The target was a bacterial HicB family antitoxin from a type II toxin-antitoxin system: MRYPIAIEPGTDGSAYGVIVPDLPGCFSAGNTLDEAVANAEEAILLFLEDAIEEGTMPPAASTLEALRSRADFSGWTWALANVDLAKLSTKAVRVNITVPDRLLTAIDSYAERHGETRSGFLTRAAMEAMRAA

The starting design was an antibody Fv, numbered sequentially along each chain: VH: EVKLVESGPELKKPGETVKISCKASGFISTYDVINWVKQAPGKGLKWMGWIDIEYGEPTYADDFKGRFAFSLETSASTAYLQINNLKNEDTATYFCARQPASGLMQQYWGQGTTLTVSS VL: DIVMTQAPATLSVTPGDRVSLSCRASQSVYSNAYWYQQKSHESPRLLLKYVSIRDSGIPSRFSGSGSGSDFTLTINSVEPEDVGMYYCQNIVYPPRTFGGGTKLEIK

The two are predicted to dock like this:
């Protein structure tokens, strides 16, 4: 699952501030860009854990194109924070399911290309399907 | 420079309603949130929840779902905390705090509003 | 809810001492912990963001360390003006609970 993040332009010796536009109240910072992105991914993961525990669906991610046009972010750096839902700290329950073999192969290939596990993909897809309903 | 100014002290009776204001001066990003924090006399800080600026959507901690309502008047740059059906246990100082969207931006607190609820 | 447990409840020190305040989360909050100072009859003041990043204007004698569930605020050389309450807060996992506080006082 990927959320757009906006990284505040820093000055020499400054930390980097990060906004997650789709998740009000979710923010991070870091001393380097890599650290700021990693901290944002961590903050988003914790934000999503709370939403799932409360039974609420988190907001869908916006496209970068939709967000870049906003004047609020002129001069800011844009990135995509990749969050693996299999890392959620909520108690995971092991289940057995039957999936057509071709579909399972496609799921695993998609998940690998997008930095997800099988379980992470299935969790995200279920959340997205329930949100669209 | 951002400043948050809360309304003055309130003395109320059980069953009444109070509305505390928190007026922001200076720039407030639409991605900021306004937190509300309760501190009962002699006690620690208790997070009540927040309201986001862009949509005006409140989020409440479980203990504050029900009698408590957060709202905004964006034209006046003011956030409100309303407490209905006041109880003696609502006696506390209530702080508003701006949580900036960027983790680097400075956090600002209101001076606190003291509410006393007594019969 | 995440419980933030602070220790000690009260810390009595001499100016110039190096002191450490402990905060433990009941489950991991990674690096998502803030530290606040509150002097008598004042609003809380943010000291440290994300464990170790000092807020603007905070003296360098304040530093923070830790990750996961164990966090420490260190005051390298206590000044008389540092008297007050110190709170940690989980800043990402709602409810964004505060610890019970540590009172710092001068002997």
């Amino acid at each position: 699952m990927r959320y757009p993040i906006a990284i505040e332009p820093g000055t020499d010796g400054s930390a980097y501030g990060v906004i997650v536009p789709d998740l009000p109240g979710c923010f991070s910072a870091g001393n380097t860009l890599d650290e700021a992105v990693a901290n944002a991914e961590e903050a988003i993961l914790l934000f999503l854990e709370d939403a799932i525990e409360e039974g609420t669906m988190p907001p869908a991610a916006s496209t970068l194109e939709a967000l870049r046009s906003r004047a609020d972010f002129s001069g800011w750096t844009w990135a995509l924070a990749n969050v693996d839902l299999a890392k959620l700290s909520t108690k995971a329950v092991r289940v057995n399911i039957t999936v057509p073999d071709r579909l399972l192969t496609a799921i695993d290939s998609y998940a690998e290309r997008h930095g997800e596990t099988r379980s992470g993909f299935l969790t995200r897809a279920a959340m997205e399907a329930m949100r669209a309903a | 420079e951002v400043k948050l100014v809360e309304s003055g002290p309130e003395l109320k009776k059980p069953g009444e309603t109070v509305k505390i204001s928190c007026k922001a001066s200076g720039f407030i990003s639409t991605y900021d949130v306004i937190n509300w924090v309760k501190q009962a006399p002699g006690k620690g800080l208790k997070w009540m929840g927040w309201i986001d600026i862009e949509y005006g959507e409140p989020t409440y901690a479980d203990d504050f779902k029900g009698r408590f309502a957060f709202s905004l008047e964006t034209s006046a740059s003011t956030a409100y905390l309303q407490i209905n059906n006041l109880k003696n246990e609502d006696t506390a100082t209530y702080f508003c705090a701006r949580q900036p969207a960027s983790g680097l931006m400075q956090q600002y607190w209101g001076q606190g509003t003291t509410l006393t609820v007594s019969s | 809810d995440i419980v933030m447990t602070q220790a000690p409840a009260t810390l009595s020190v001499t100016p110039g001492d190096r002191v450490s305040l402990s905060c433990r989360a009941s489950q991991s909050v990674y690096s998502n912990a803030y530290w606040y100072q509150q002097k008598s009859h004042e609003s809380p003041r943010l000291l440290l963001k994300y464990v170790s990043i000092r807020d603007s204007g905070i003296p360098s004698r304040f530093s923070g360390s830790g990750s996961g569930s164990d966090f420490t605020l260190t005051i390298n050389s206590v000044e008389p003006e540092d008297v007050g309450m110190y709170y940690c807060q989980n800043i990402v996992y709602p409810p964004r609970t505060f610890g019970g506080g540590t009172k710092l006082e001068i002997k």

The site centred on target strands bearing Ile19, Phe27 and Ser28. They were flanked by an acidic helix that exposed Leu46, and by loops carrying Glu8, Pro24, Arg70 and Phe73. All structures and effects on binding described here were predicted by computation, not measured.

## Heavy-chain G103S + light-chain N32G

Heavy-chain Gly103 grazed target Gly17, Phe27 and Ala29, and light-chain Asn32 grazed Leu46. The mutant scored about level with the starting design and was set aside. Ser103 hydrogen-bonded to target Glu8 and Gly32 made no steady contact, but the pose shifted, perhaps offsetting the new bonds.

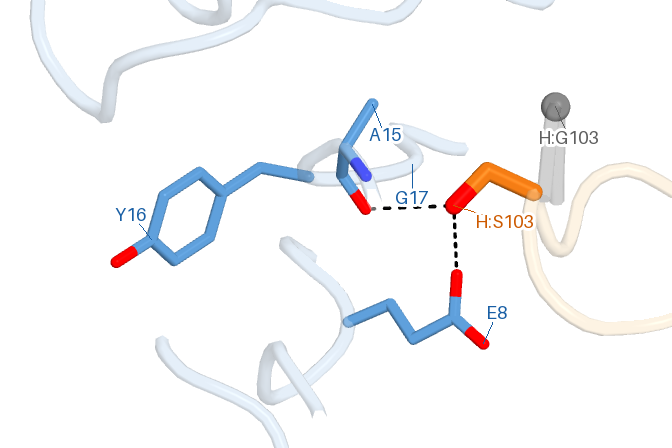
Heavy-chain G103S near target Glu8 and Gly17, with the old binder laid onto the new pose (old side chain gray, new orange, target blue). These views use one predicted model apiece and draw its polar contacts as dashes; the text counts only contacts that most of the models share.

## Heavy-chain Y31V + light-chain I53R

Heavy-chain Tyr31 lay against target Ile19, Pro21, Arg70, Asp72 and Phe73 and hydrogen-bonded to Arg70, whereas light-chain Ile53 had no stable partner. Predicted binding was weaker. No reliable pose emerged, plausibly because valine was too short to span the tyrosine's patch.

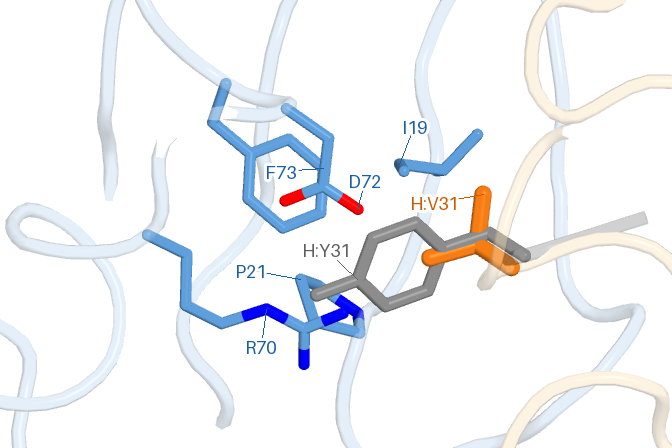
Heavy-chain Y31V beside target Ile19, Arg70 and Phe73.

## Heavy-chain A101E + M105N + light-chain V92A

Heavy-chain Ala101 touched target Ile19, Met105 brushed target Glu8, and light-chain Val92 rested on Ala43 and Leu46. This mutant scored below the starting design and could not be placed with confidence. A carboxylate beside hydrophobic Ile19, or reduced packing on the helix, may have been responsible.

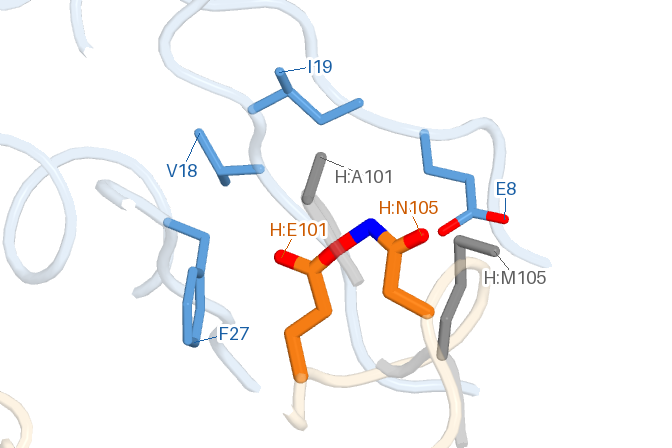
Heavy-chain A101E + M105N, laid onto the earlier pose, near target Glu8, Ile19 and Phe27.

## Light-chain Y30D + V92R

Both original residues met the target helix, Tyr30 at Glu42 and Leu46, and Val92 at Ala43 and Leu46. The mutant was predicted to bind worse. Its pose was uncertain, but aspartate could have repelled Glu42, and arginine probably suited valine's small hydrophobic site poorly.

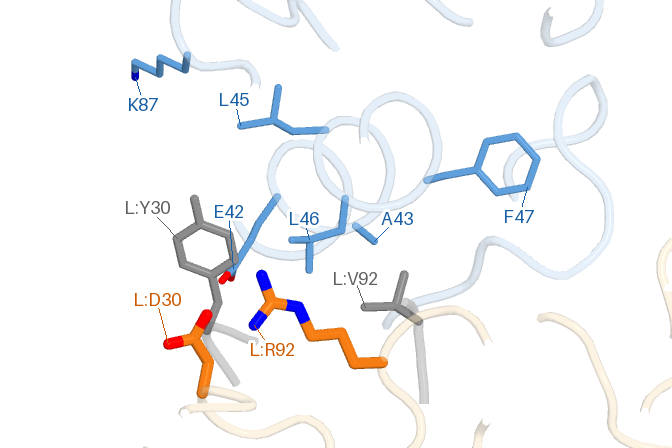
Light-chain Y30D + V92R near target Glu42, Ala43 and Leu46.

## Heavy-chain A101E + light-chain Y93N + R96K

Heavy-chain Ala101 contacted target Ile19. In the light chain, Tyr93 covered target Leu46 and Arg96 hydrogen-bonded to the backbone of target Gly25. Predicted binding was weaker, with no dependable pose. Glu101 was again a suspect, although either light-chain substitution could have removed a useful contact.

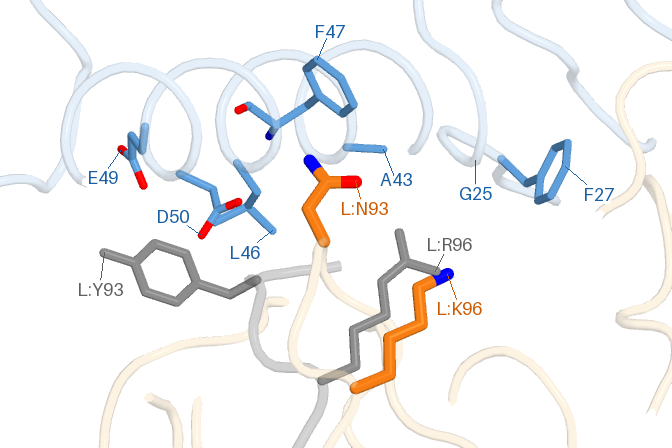
Light-chain Y93N + R96K near target Gly25 and Leu46.

## Heavy-chain Y31H + light-chain S31L

Heavy-chain Tyr31 occupied the patch around target Arg70, while light-chain Ser31 made no lasting contact. The mutant scored below the starting design. No trustworthy complex was obtained, and histidine may have lacked the reach to reproduce tyrosine's packing and hydrogen bond.

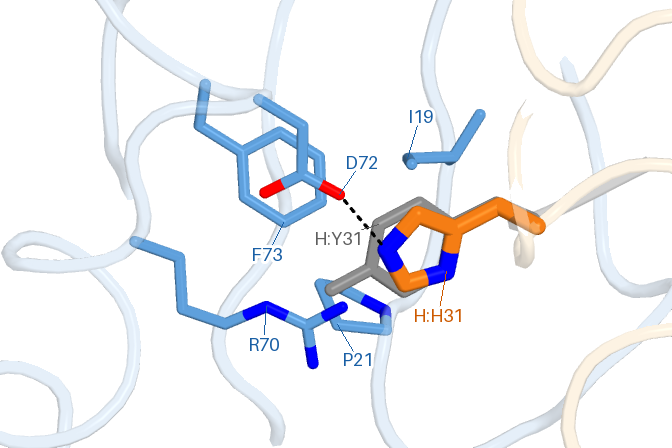
Heavy-chain Y31H beside target Pro21, Arg70 and Phe73.

## Heavy-chain A101M + L104N

Ala101 touched only target Ile19, and Leu104 lay across target Ala15, Tyr16, Gly17 and Ala29. Predicted binding was essentially unchanged, and neither substitution was kept. Met101 additionally reached target Asp72, Phe73 and Trp76, whereas Asn104 retained only Ala15, hydrogen-bonding to its backbone. Gain and loss may have cancelled.

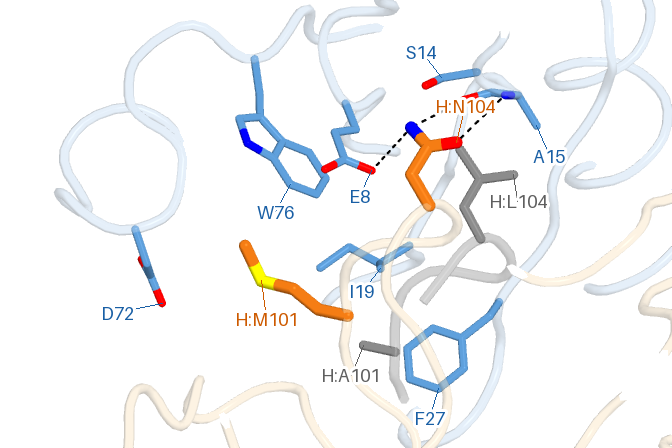
Heavy-chain A101M + L104N near target Ala15, Ile19 and Trp76.

## Heavy-chain A101F + light-chain Y50I

Heavy-chain Ala101 met target Ile19, while light-chain Tyr50 covered Ser28 and Ala29 and hydrogen-bonded to the Ser28 backbone. The mutant scored on a par with the starting design, which was retained. Phe101 added target Phe73 and Trp76, but Ile50 held only Ala29, suggesting another even trade.

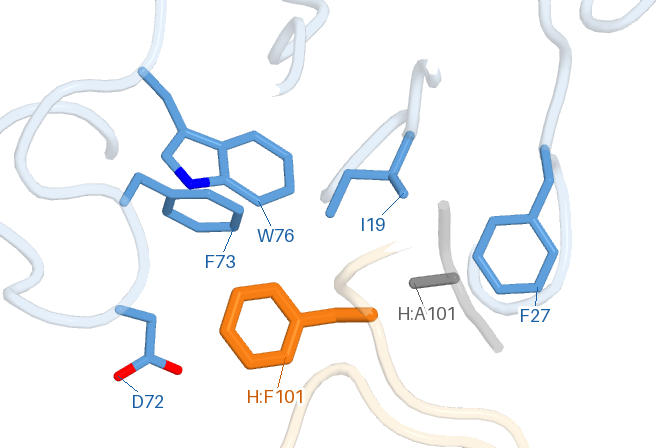
Heavy-chain A101F beside target Ile19, Phe73 and Trp76.

## Light-chain I91V + Y93R

Ile91 had no steady partner, and Tyr93 leaned on target Leu46. The substitutions left predicted binding about the same and were not carried forward. Val91 likewise lacked a partner, and Arg93 still packed against Leu46, its aliphatic stem presumably standing in for the ring.

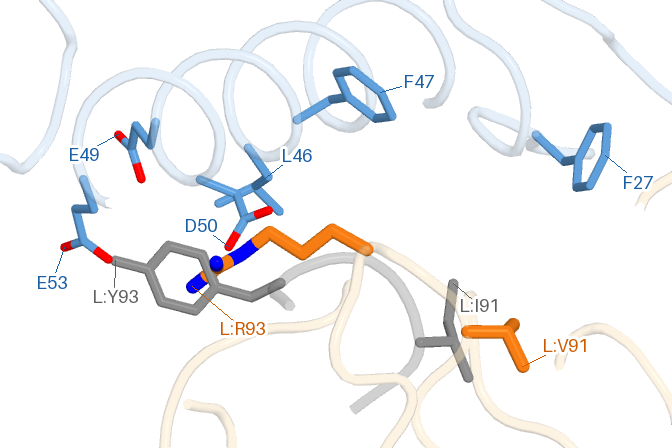
Light-chain I91V + Y93R near target Phe27, Leu46 and Glu49.

## Heavy-chain L104Y + light-chain Y50H

Heavy-chain Leu104 covered target Ala15 to Gly17 and shared Ala29 with light-chain Tyr50, which also bonded to target Ser28. This mutant was predicted to bind worse. Without a credible pose, crowding by Tyr104 and loss of the Ser28 bond both remained conjectures.

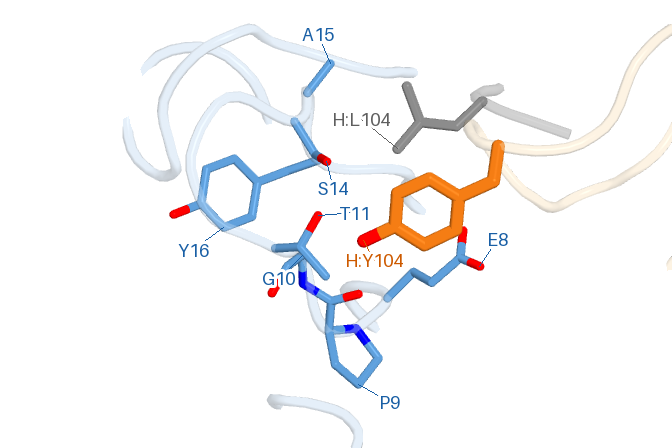
Heavy-chain L104Y, laid onto the earlier pose, near target Glu8, Ala15 and Tyr16.

## Heavy-chain V33I + Q99E + P100G

Val33 skimmed target Pro24 and Gly25, while Gln99 packed against target Phe27 and Pro100 only brushed it. The mutant scored about the same as the starting design and was not adopted. Ile33 engaged Gly25 and Phe27, Glu99 kept Phe27, and Gly100 had no steady contact. Backbone bonds to target Glu8 replaced that from heavy-chain Ser102, so the loop seemed mainly to have exchanged contacts.

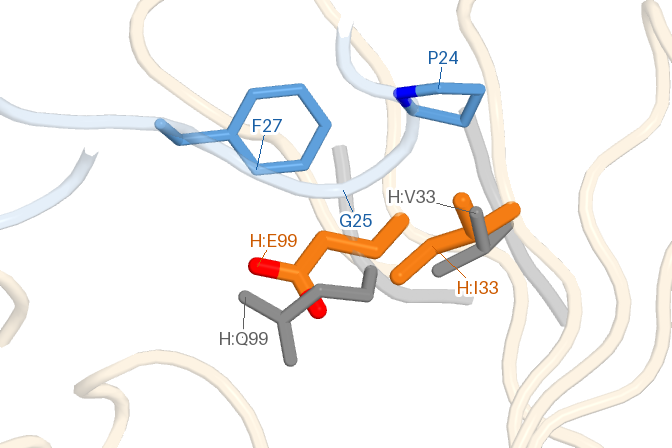
Heavy-chain V33I + Q99E beside target Pro24, Gly25 and Phe27.

## Heavy-chain Y31E + light-chain I91Y

Heavy-chain Tyr31 spanned target Ile19, Arg70 and their neighbours, whereas light-chain Ile91 had no consistent contact. Predicted binding was weaker and the pose unresolved. A possible charge pair with Arg70 apparently could not replace the ring, though the bulk of Tyr91 may also have mattered.

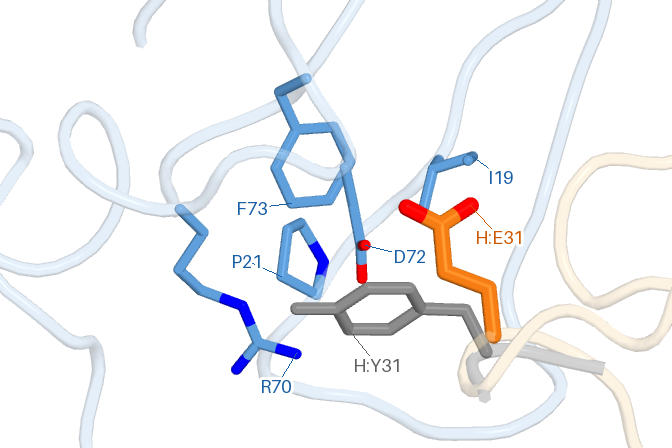
Heavy-chain Y31E, laid onto the earlier pose, near target Ile19, Arg70 and Asp72.

## Heavy-chain V33I + light-chain Y93R

Heavy-chain Val33 scarcely reached target Pro24 and Gly25, and light-chain Tyr93 rested on Leu46. The mutant scored above the starting design and became the best design so far. Ile33 packed against target Gly25 and Phe27, while Arg93 formed salt bridges with target Glu49 and Glu53. Fuller packing and complementary charge probably helped, but each substitution had earlier appeared in a neutral mutant, so neither could be credited alone.

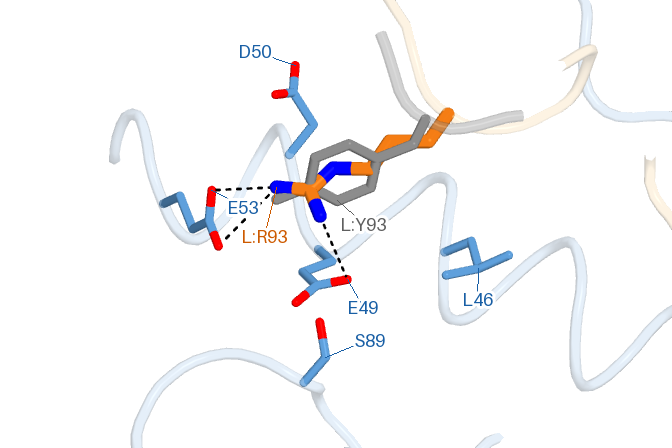
Light-chain Y93R near target Leu46, Glu49 and Glu53.

## Light-chain Y50L + R93H

Tyr50 hydrogen-bonded to the target Ser28 backbone, and Arg93 paired with target Glu49 and Glu53. Against the best design so far, predicted binding was weaker. Leu50 still covered target Ser28 and Ala29, and His93 settled on Leu46. The hydrogen bond and both salt bridges were gone, which likely explained the decline.

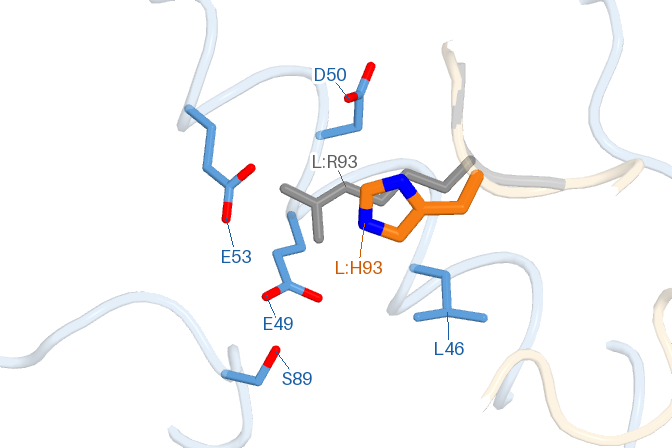
Light-chain R93H near target Leu46, Glu49 and Glu53.

## Heavy-chain P100G + light-chain Y30H

Heavy-chain Pro100 lightly touched target Phe27, and light-chain Tyr30 lay on Glu42 and Leu46. The mutant was predicted to bind better, and both substitutions were kept. Gly100 had no stable partner and His30 retained only Glu42, so the benefit may have been indirect. The bond to target Glu8 passed from heavy-chain Ser102 to the Gly103 backbone, and light-chain Arg93 exchanged target Glu53 for Phe47 and the Leu46 backbone.

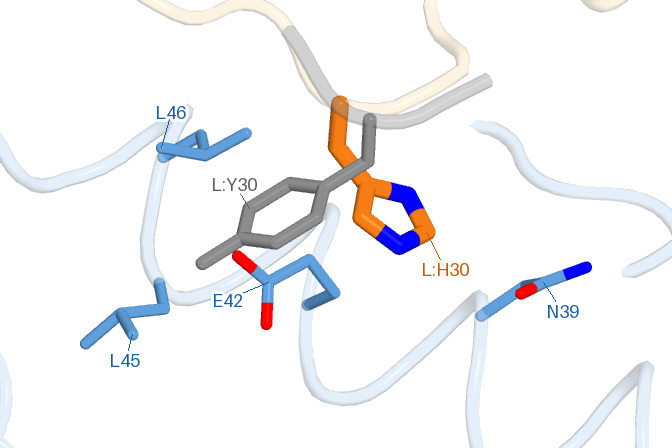
Light-chain Y30H beside target Glu42 and Leu46.

## Heavy-chain L104V + M105N

Leu104 now touched target Ala15 and bonded through its backbone to Glu8, while Met105 lay on target Gly17 and Phe27. Predicted binding was stronger, making this mutant the best design so far. Val104 preserved both interactions and Asn105 kept Phe27, so these contacts did not explain the gain.

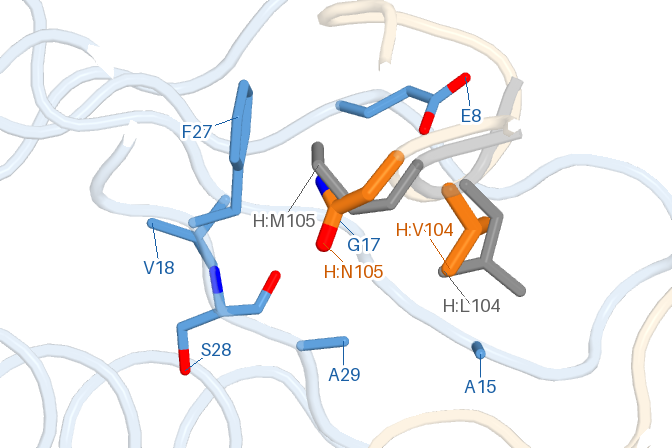
Heavy-chain L104V + M105N near target Glu8, Ala15 and Phe27.

## Heavy-chain E54L + A101L + light-chain P94R

Heavy-chain Glu54, initially paired with target Arg70, no longer had a steady contact. Heavy-chain Ala101 touched target Ile19, and light-chain Pro94 grazed Phe47. The mutant scored above the best design so far and replaced it. Leu54 met target Pro24, and Leu101 reached target Asp72, Phe73 and Trp76. Arg94 bonded through its backbone to target Asp50 and formed a salt bridge with target Glu54. Added packing and charge pairing plausibly both contributed.

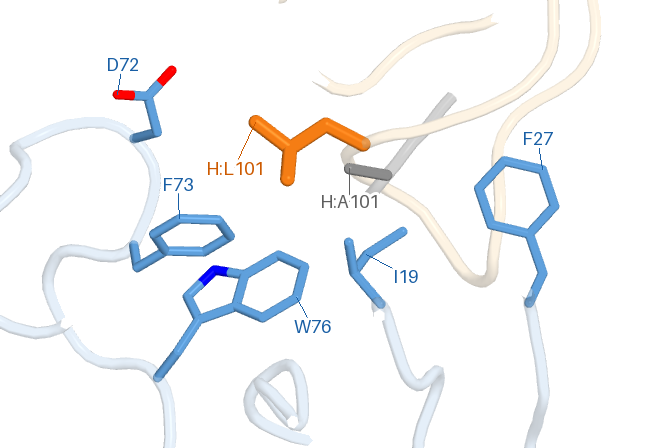
Heavy-chain A101L beside target Asp72, Phe73 and Trp76.

## The final design and its interface

This last mutant was the best overall and was predicted to bind far better than the starting design: VH: EVKLVESGPELKKPGETVKISCKASGFISTYDIINWVKQAPGKGLKWMGWIDILYGEPTYADDFKGRFAFSLETSASTAYLQINNLKNEDTATYFCARQGLSGVNQQYWGQGTTLTVSS VL: DIVMTQAPATLSVTPGDRVSLSCRASQSVHSNAYWYQQKSHESPRLLLKYVSIRDSGIPSRFSGSGSGSDFTLTINSVEPEDVGMYYCQNIVRRPRTFGGGTKLEIK

It carried heavy-chain V33I + E54L + P100G + A101L + L104V + M105N and light-chain Y30H + Y93R + P94R, and its interface was modelled with confidence.

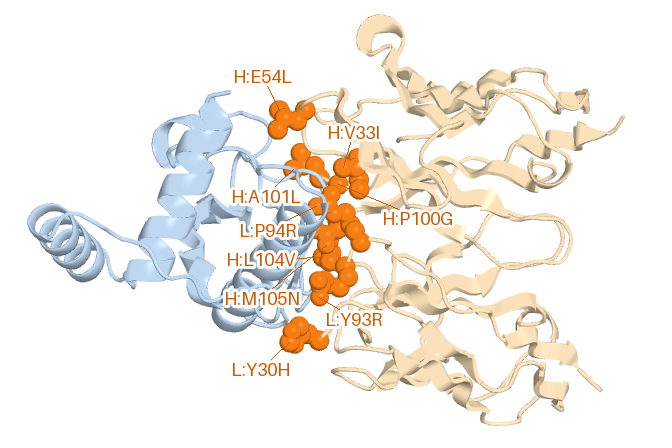
The final complex, with the target pale blue, the binder pale orange and side chains that differ from the start as orange spheres.

Because substitutions were always made together, the preference at each position remained an inference. In the heavy chain, the predictions favored Tyr31 against target Arg70 and Phe73, with hydrophobic side chains at 33, 54 and 101 covering target Phe27, Pro24 and Trp76, respectively. Compact residues suited 104 and 105, where Asn105 ultimately hydrogen-bonded to the target Val18 backbone. In the light chain, they favored Tyr50 and Arg96 as partners for the target backbone, Val92 against target Ala43 and Leu46, and arginines at 93 and 94 facing the acidic helix.

The changes to avoid were those seen in mutants with weaker predicted binding: replacing heavy-chain Tyr31 or light-chain Val92, placing an acid at heavy-chain 101 or light-chain 30, and putting a bulky ring at heavy-chain 104. Giving up the light-chain hydrogen bonds to the target backbone never accompanied a predicted gain.